Mutations to a minibinder against a Telluria group VOC family protein

The target was a VOC family protein from the Telluria group: MQLIPTVYFPGFCDEAIAFYQSLPGCELLFVRRIGDCIDPSQIQPGTEQKILRAALRFGPSVVYMSDGHGAAAASFQGFSLSVTLPSVAQAERVIAALADGGKVLLPPRPTGWAGTLGVLLDRFGVHWTVEATG

The starting design was this 86-residue minibinder: GIRYTFEVTTEDKKVVLEFEAPNKAQAKKRVKTGIAVVRALNRNGDKIKSVRLIIRKGDGKPKVYEIKVDSSLEEIEKEIKRYVLQ

Structure prediction before any mutation:
């Protein structure tokens, strides 16, 4: 059994998957668009290029991303994404990259368990915690 | 609308951003993510080998703009915005 979360980026999933690919250790595995996968008789007109599912790998972990189904607005309440990097320098670079167009909520600082920790909202409004293991 | 393809290539990655925009204001807004991709790759120390902007109006032949990557990031951003706003 494998649990894989899906994060919804309605109308801007193309931007999301492009942006997150820029992070070290993140790679795009596949993109499936509505027009490629759904019976044409069941496709809402104008949705053909929307992303039904994209899969991104963050190190050993996979996250699905999608434009979703229907007209729902994005909601990033009630969850955050947490990543760990092997060095303080790499964690600080990832924090700076994710916060570009977003907002740092807790500036990066050492803790008792992590070489650094920072908390931010990215340009899409997704909450992140970024830590260094060392 | 007008279709945009933004490609950034490094030694290890090719990042592609595709979108449609009905007007220049929307195109400028959406291309900001492409600029953020360039900045993030540069922060990570990835050497950027190429930046391409491909613009297709309707069914016509696409226009391909090669952006010089030996320039500063500020100049790269300025060139991207200039081509989008033309």
């Amino acid at each position: 059994m494998q649990l894989i979360p899906t994060v919804y980026f309605p109308g801007f999933c193309d931007e999301a998957i492009a942006f997150y690919q820029s992070l070290p250790g993140c790679e795009l595995l596949f993109v499936r668009r509505i027009g490629d996968c759904i019976d044409p008789s069941q496709i809402q007109p104008g949705t053909e290029q929307k992303i039904l599912r994209a899969a991104l790998r963050f190190g050993p972990s996979v996250v699905y991303m999608s434009d979703g189904h229907g007209a729902a607005a994005a909601s990033f309440q009630g969850f955050s994404l947490s990543v760990t990097l092997p060095s303080v320098a790499q964690a600080e670079r990832v924090i700076a990259a994710l916060a570009d167009g977003g907002k740092v909520l807790l500036p990066p600082r050492p803790t008792g368990w992590a070489g650094t920790l920072g908390v931010l909202l990215d340009r899409f409004g997704v909450h992140w915690t970024v830590e260094a293991t060392g | 609308g007008i279709r945009y393809t933004f490609e950034v290539t490094t030694e290890d990655k090719k990042v592609v951003l595709e979108f449609e925009a009905p007007n220049k204001a929307q195109a400028k807004k959406r291309v900001k993510t492409g600029i953020a991709v360039v900045r993030a790759l540069n922060r990570n120390g990835d050497k950027i080998k190429s930046v391409r902007l491909i613009i297709r109006k309707g069914d016509g032949k696409p226009k391909v703009y090669e952006i010089k990557v030996d320039s500063s990031l500020e100049e790269i951003e300025k060139e991207i915005k200039r081509y989008v706003l033309q």

Every structure and binding change here came from a computer model, and none was measured.

Trial 1 combined L17E, R30K and N44D, and predicted affinity fell sharply. The variant could not be placed reliably on the target. In the starting design, Leu17 on the binder's second strand lay against target Asp14, Glu15 and Ala18. On its first helix, Arg30 formed a salt bridge with target Glu15 and a hydrogen bond to the Gly11 backbone, while Asn44 rested on target Pro24. A glutamate beside two acidic residues was plausibly repelled, though any of the mutations could have contributed.

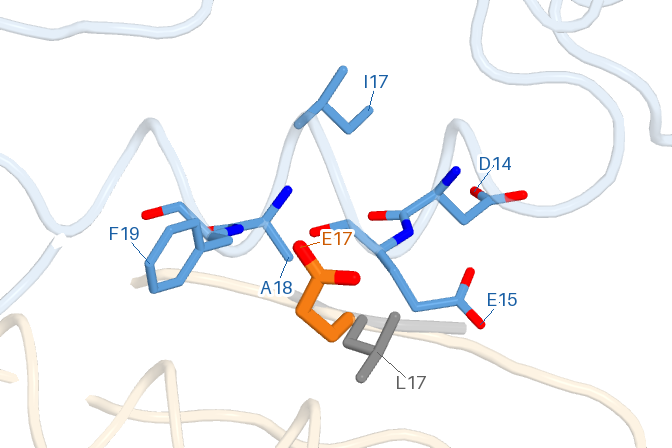
L17E near target Asp14, Glu15 and Ala18, with the variant overlaid on the earlier pose, the old side chain gray, the new one orange and target residues blue. Only one of the repeated predictions is pictured each time, with dashes for its possible hydrogen bonds; the text goes by what most predictions agree on, which may be fewer bonds.

Trial 2, with K32M and T33H in the first helix, gave a much poorer predicted binder. Position 32 only grazed the target either way. Thr33 had packed against target Glu15 and Phe19, whereas histidine met Asp14 and Glu15. Binder Arg30 also lost its bond to Gly11, and Val37 left target Ser22, suggesting that the bulkier ring may have displaced the helix.

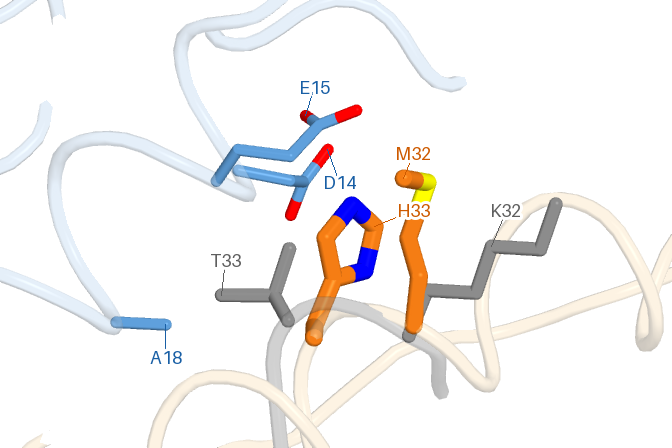
T33H and K32M near target Asp14, Glu15 and Ala18, with the old binder overlaid on the new pose.

In trial 3, E18R and N44F raised predicted affinity, and the pair became part of the baseline. Where Asn44 had reached only target Pro24, phenylalanine contacted Leu23, Pro24, Arg93, Val94 and Ala97, a largely nonpolar patch that suits an aromatic ring. On the second strand, Glu18 had hardly met the target. Arg18 hydrogen-bonded to target Gln49, although it sat near the like charge of target Arg33. The extra packing looks the likelier source of the gain, but neither mutation was tested alone.

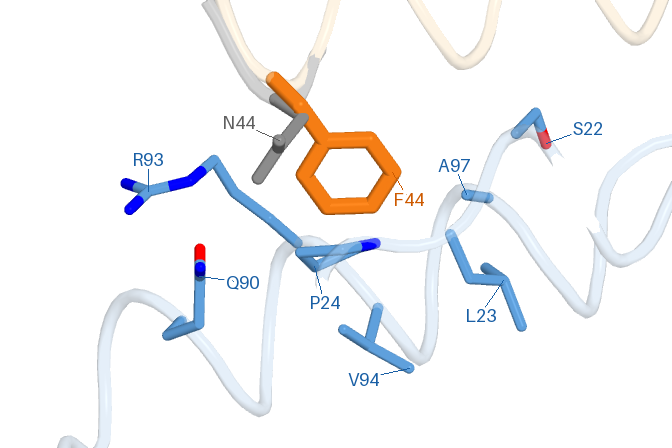
N44F among target Leu23, Pro24, Arg93, Val94 and Ala97.

Trial 4 tried A40N and R43L in the first helix, and computed binding stayed about level, so the baseline stood. Ala40 had just brushed target Ser22 and Ala97, while asparagine packed on both and hydrogen-bonded to the serine. Leu43 kept Arg43's contacts with target Arg93 and Ala97 but lost Ala96. A small gain and a small loss may have cancelled.

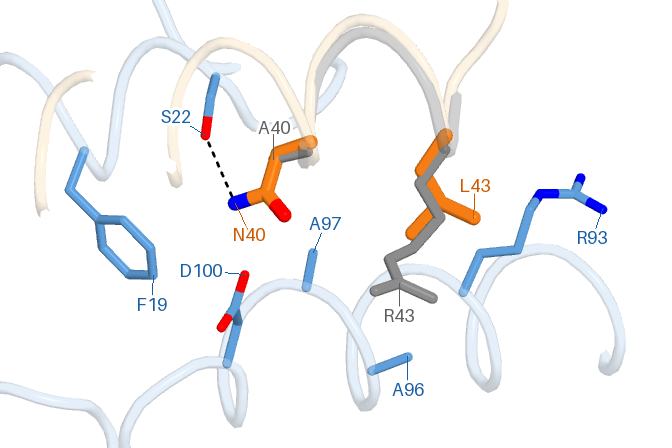
R43L and A40N beside target Ser22, Arg93, Ala96 and Ala97.

With L17F and R43K, trial 5 was predicted to bind far more weakly. Phe17 touched the same target residues as leucine, namely Asp14, Glu15 and Ala18. Lys43 held on to target Ala96 and Ala97 but no longer reached Arg93. Such modest contact changes do not explain so large a drop.

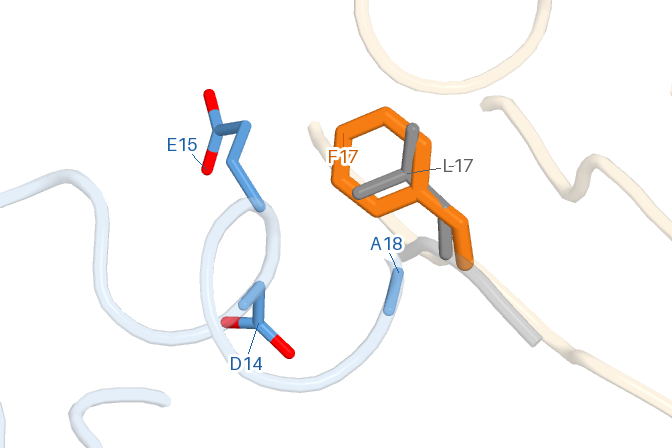
L17F against target Asp14, Glu15 and Ala18.

Trial 6 paired R39K with R43F and left predicted affinity essentially unchanged, and neither was kept. Arg39, in the first helix, had formed a salt bridge with target Asp100 while lying close to Arg123. Lysine made no lasting contact, giving up both an attraction and a likely repulsion. Phe43 covered target Arg93, Ala96 and Ala97 as arginine had, and its backbone added a hydrogen bond to Arg93.

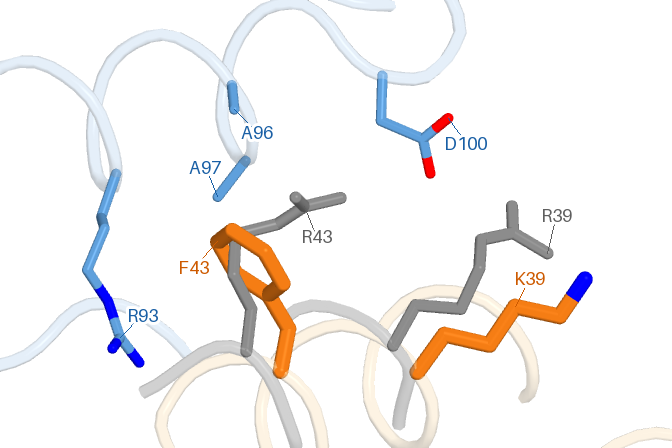
R43F and R39K near target Arg93, Ala96, Ala97 and Asp100.

For L17M and R43L in trial 7, computed binding again barely moved, and the baseline stayed. Met17 packed on target Glu15 and Ala18 without leucine's contact to Asp14, and Leu43 touched only target Arg93. Elsewhere, binder Thr33 gained a hydrogen bond to target Arg123, while Val37 lost Ala18. The flexible, nonpolar methionine appeared to be an acceptable substitute.

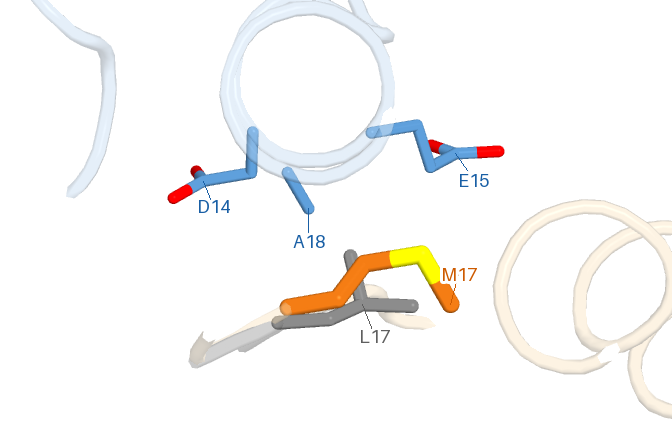
L17M beside target Asp14, Glu15 and Ala18.

Trial 8 put T9I together with L17M, and computed binding went down steeply. No dependable bound arrangement emerged. Thr9, on the binder's first strand, had made no stable contact with the target. Since Met17 had just been tolerated, suspicion falls on the isoleucine or the combination, perhaps through an effect on the binder's own fold.

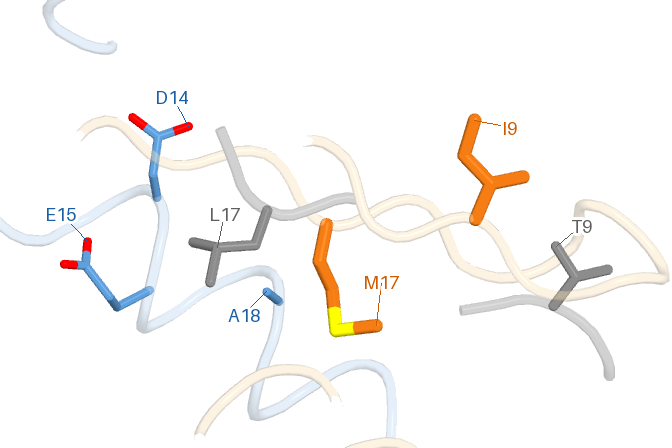
L17M and T9I with target Asp14, Glu15 and Ala18, the variant overlaid on the earlier pose.

L17F and I55V made trial 9 a far poorer predicted binder. Position 55, on the third strand, stayed off the interface, and Phe17 again kept leucine's partners. Binder Thr33 gained hydrogen bonds to target Glu15 and Arg123, while Arg43 lost Ala97. The contacts offer no clear cause, but two large drops with Phe17 suggest that a rigid ring fits poorly against this target helix.

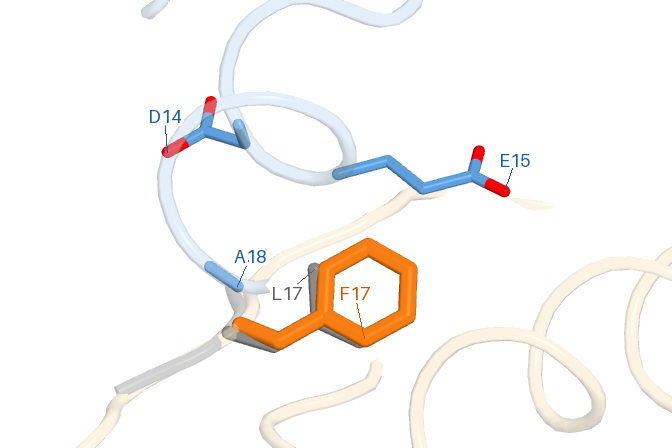
L17F next to target Asp14, Glu15 and Ala18.

Trial 10 brought in V15I, L17M and A40N, and the design was predicted to bind more tightly. All three entered the baseline. Ile15, on the second strand, covered target Ala18 and Gln21 as valine had, with one more carbon to bury, and Met17 lay on Glu15 and Ala18. Unlike alanine, Asn40 hydrogen-bonded to target Ser22 and the Ala97 backbone, linking two target helices. Binder Thr33 also bonded to target Arg123, and Val37 regained Ser22. Met17 and Asn40 had each appeared in a neutral trial alongside R43L, so the credit cannot be assigned to one mutation.

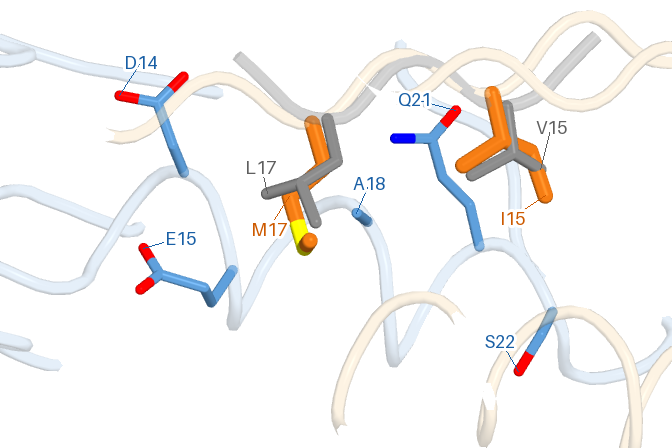
L17M and V15I along target Glu15, Ala18, Gln21 and Ser22.

In trial 11, K13H and M17K lowered predicted affinity drastically. The model found no convincing way to dock the variant. Lys13, in a binder loop, had hydrogen-bonded to the backbone of target Gln21 and Leu23, which the shorter histidine may not reach. Lys17 put a charge where methionine had covered target Glu15 and Ala18, so the nearby acids were evidently not enough to rescue this pair.

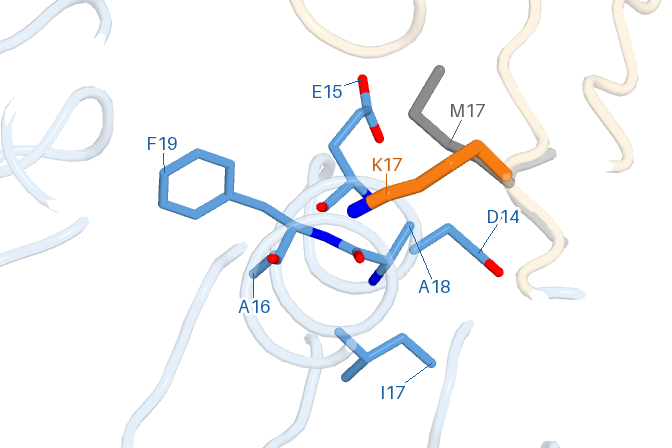
M17K near target Asp14, Glu15 and Ala18, with the variant overlaid on the earlier pose.

Trial 12 introduced F19R and R43M, and the variant was predicted to bind much more weakly. The binder's Phe19, on the second strand, had only skimmed target Glu15. Arginine there formed a salt bridge with Glu15 and bonded to the Gly11 backbone, but binder Arg30 lost its own bridge, so the two probably competed. Met43 touched just target Arg93, giving up Arg43's packing on Ala96 and Ala97 and the salt bridge it made to Asp100 in this baseline.

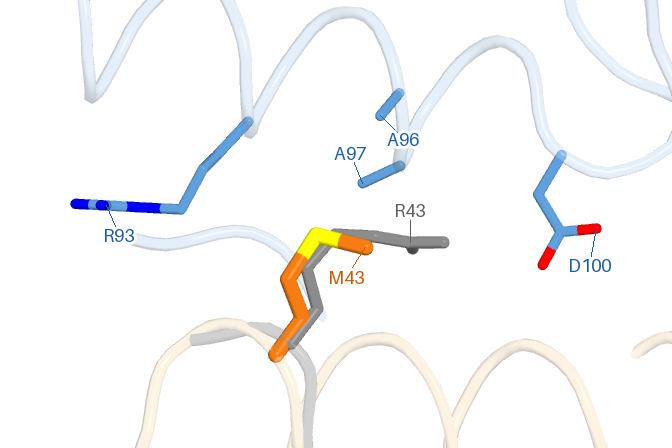
R43M near target Arg93, Ala96, Ala97 and Asp100.

Computed binding dropped heavily with R30K and L41K in trial 13. Lys30 preserved arginine's links to target Gly11 and Glu15. Leu41, in the first helix, had packed on target Ser22, and lysine let that contact go. Binder Lys13 and Asn40 also lost their backbone partners at target Leu23 and Ala97. This points toward the loss of nonpolar packing at 41, although R30K is not cleared.

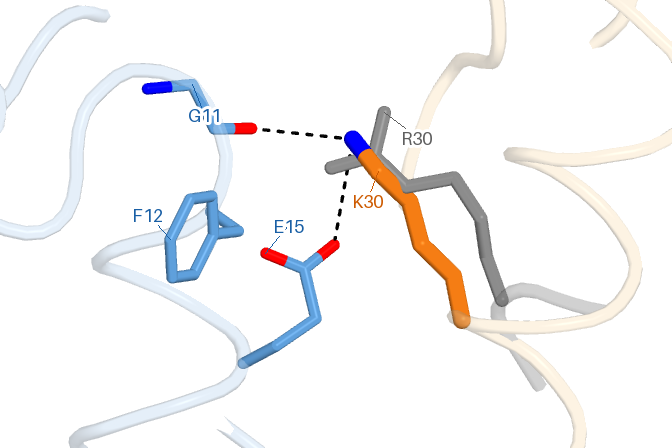
R30K beside target Gly11, Phe12 and Glu15.

Trial 14, E66N with S72T, made no real difference to predicted affinity and was not carried forward. The positions lie on the binder's fourth strand and in a loop, and neither engaged the target before or after.

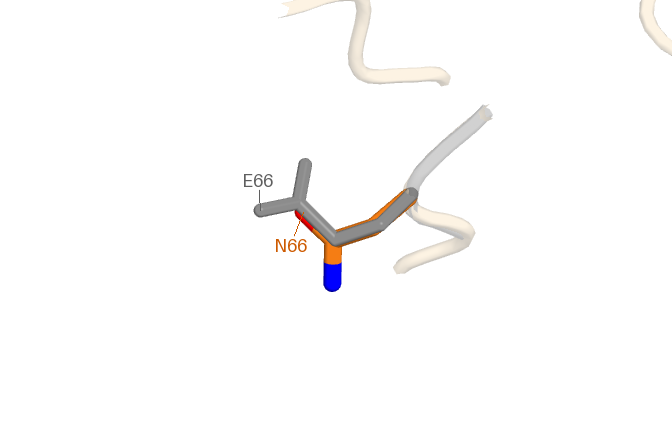
E66N, with no target residue close enough to be drawn.

Trial 15 made R39S and L41N, and predicted affinity plunged. The variant had no trustworthy position on the target. Serine is likely too short to replace Arg39's salt bridge to target Asp100, and asparagine is a polar stand-in for Leu41 against Ser22. Losing that bridge had been tolerated in trial 6, which again casts suspicion on position 41.

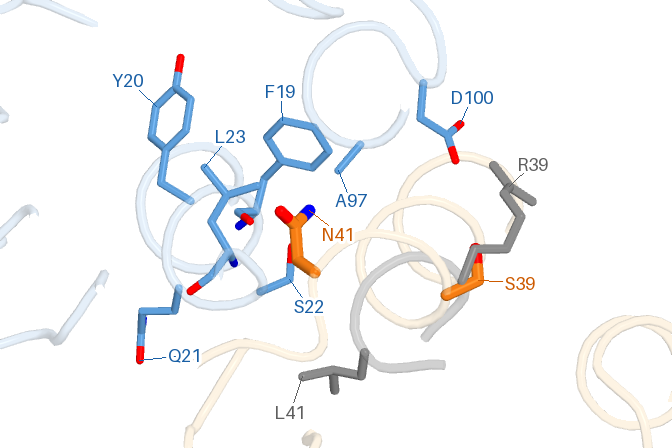
L41N and R39S near target Ser22 and Asp100, with the variant overlaid on the earlier pose.

A36Q, R43Y and F44M in trial 16 produced a poorer predicted binder. Ala36, in the first helix, had touched only target Phe19, and glutamine added hydrogen bonds to Asp100 and Arg123. However, Tyr43 lacked arginine's bridge to Asp100, and both it and Met44 lost contact with target Ala97. Binder Thr33 and Asn40 lost their bonds to target Arg123 and Ala97 as well. The new bonds apparently did not make up for those losses.

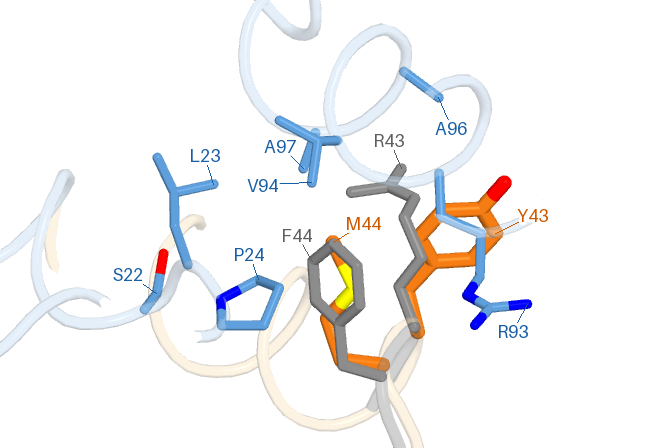
F44M and R43Y around target Pro24, Arg93, Val94, Ala96 and Ala97.

In trial 17, M17L, N40Y and R43K brought computed binding down. Leu17 recovered its contact with target Asp14. Tyr40 packed on target Phe19, Ala97 and Asp100 and hydrogen-bonded to Asp100, but gave up asparagine's bonds to Ser22 and Ala97. Lys43 traded arginine's packing and salt bridge for a backbone bond to target Arg93. The compact amide at 40 may fit better, though the change at 43 could also account for the decline.

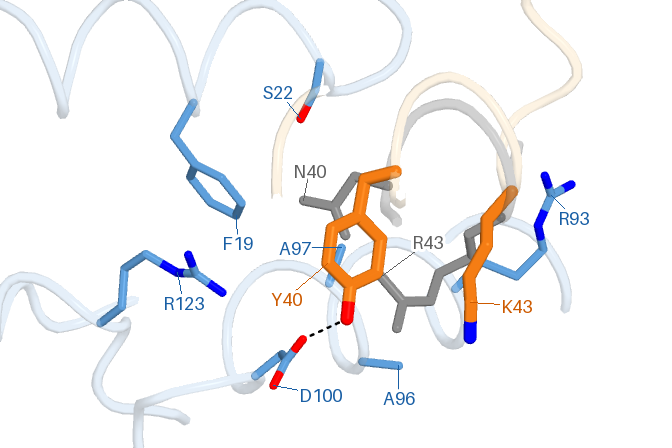
N40Y and R43K near target Phe19, Ser22, Arg93, Ala97 and Asp100.

Trial 18 changed the second strand with R18L and F19Y, and predicted affinity fell. Leu18 removed the like-charge pairing with target Arg33 but made only glancing contact with Asp14, Arg33 and Gln49. Tyr19 lost phenylalanine's faint touch on target Glu15, and binder Thr33 switched its hydrogen bond from target Arg123 to Glu15. These shifts leave the cause unclear.

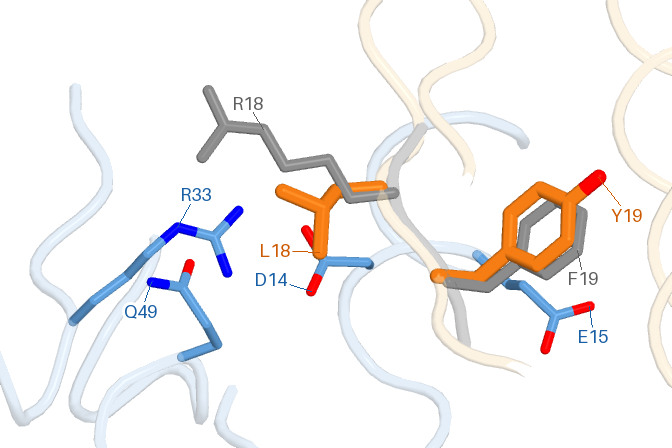
R18L and F19Y near target Asp14, Glu15, Arg33 and Gln49.

The best design was therefore the one from trial 10, carrying V15I, L17M, E18R, A40N and N44F. It had a confidently modelled interface and was predicted to bind far more tightly than the start.

Its sequence was: GIRYTFEVTTEDKKIVMRFEAPNKAQAKKRVKTGIAVVRNLNRFGDKIKSVRLIIRKGDGKPKVYEIKVDSSLEEIEKEIKRYVLQ

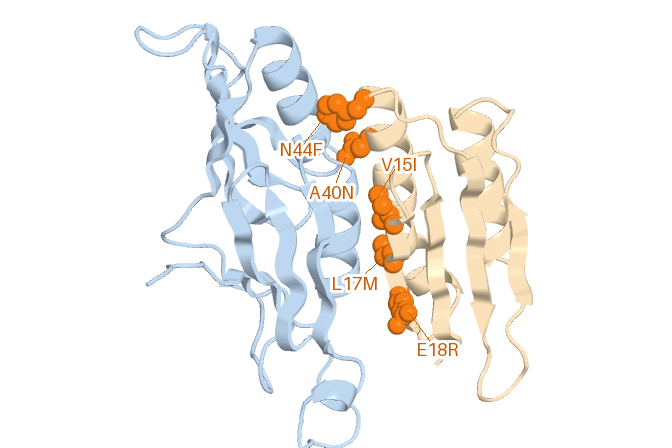
The whole final complex, with the target pale blue, the binder pale orange and the side chains that differ from the start as orange spheres.

For this target, the predictions favor an interface carried by the binder's first helix and second strand, bearing in mind that mutations were always tested in groups. They favor an aromatic ring at binder position 44 against target Pro24, Val94 and Ala97, and a compact amide at 40 between Ser22 and Ala97. Aliphatic side chains suit 15, 17, 37 and 41 along target Ala18, Gln21 and Ser22, with small residues retained at 33 and 36. The favored polar anchors are binder Lys13 on the target backbone, Arg30 at Gly11 and Glu15, and arginines at 39 and 43 near Asp100, although those two could be replaced in some combinations. Arg18 is worth keeping despite its like-charged neighbor. The predictions argue against a charge or a ring at 17, polar residues at 41, bulk at 33, and new polar contacts that displace existing ones.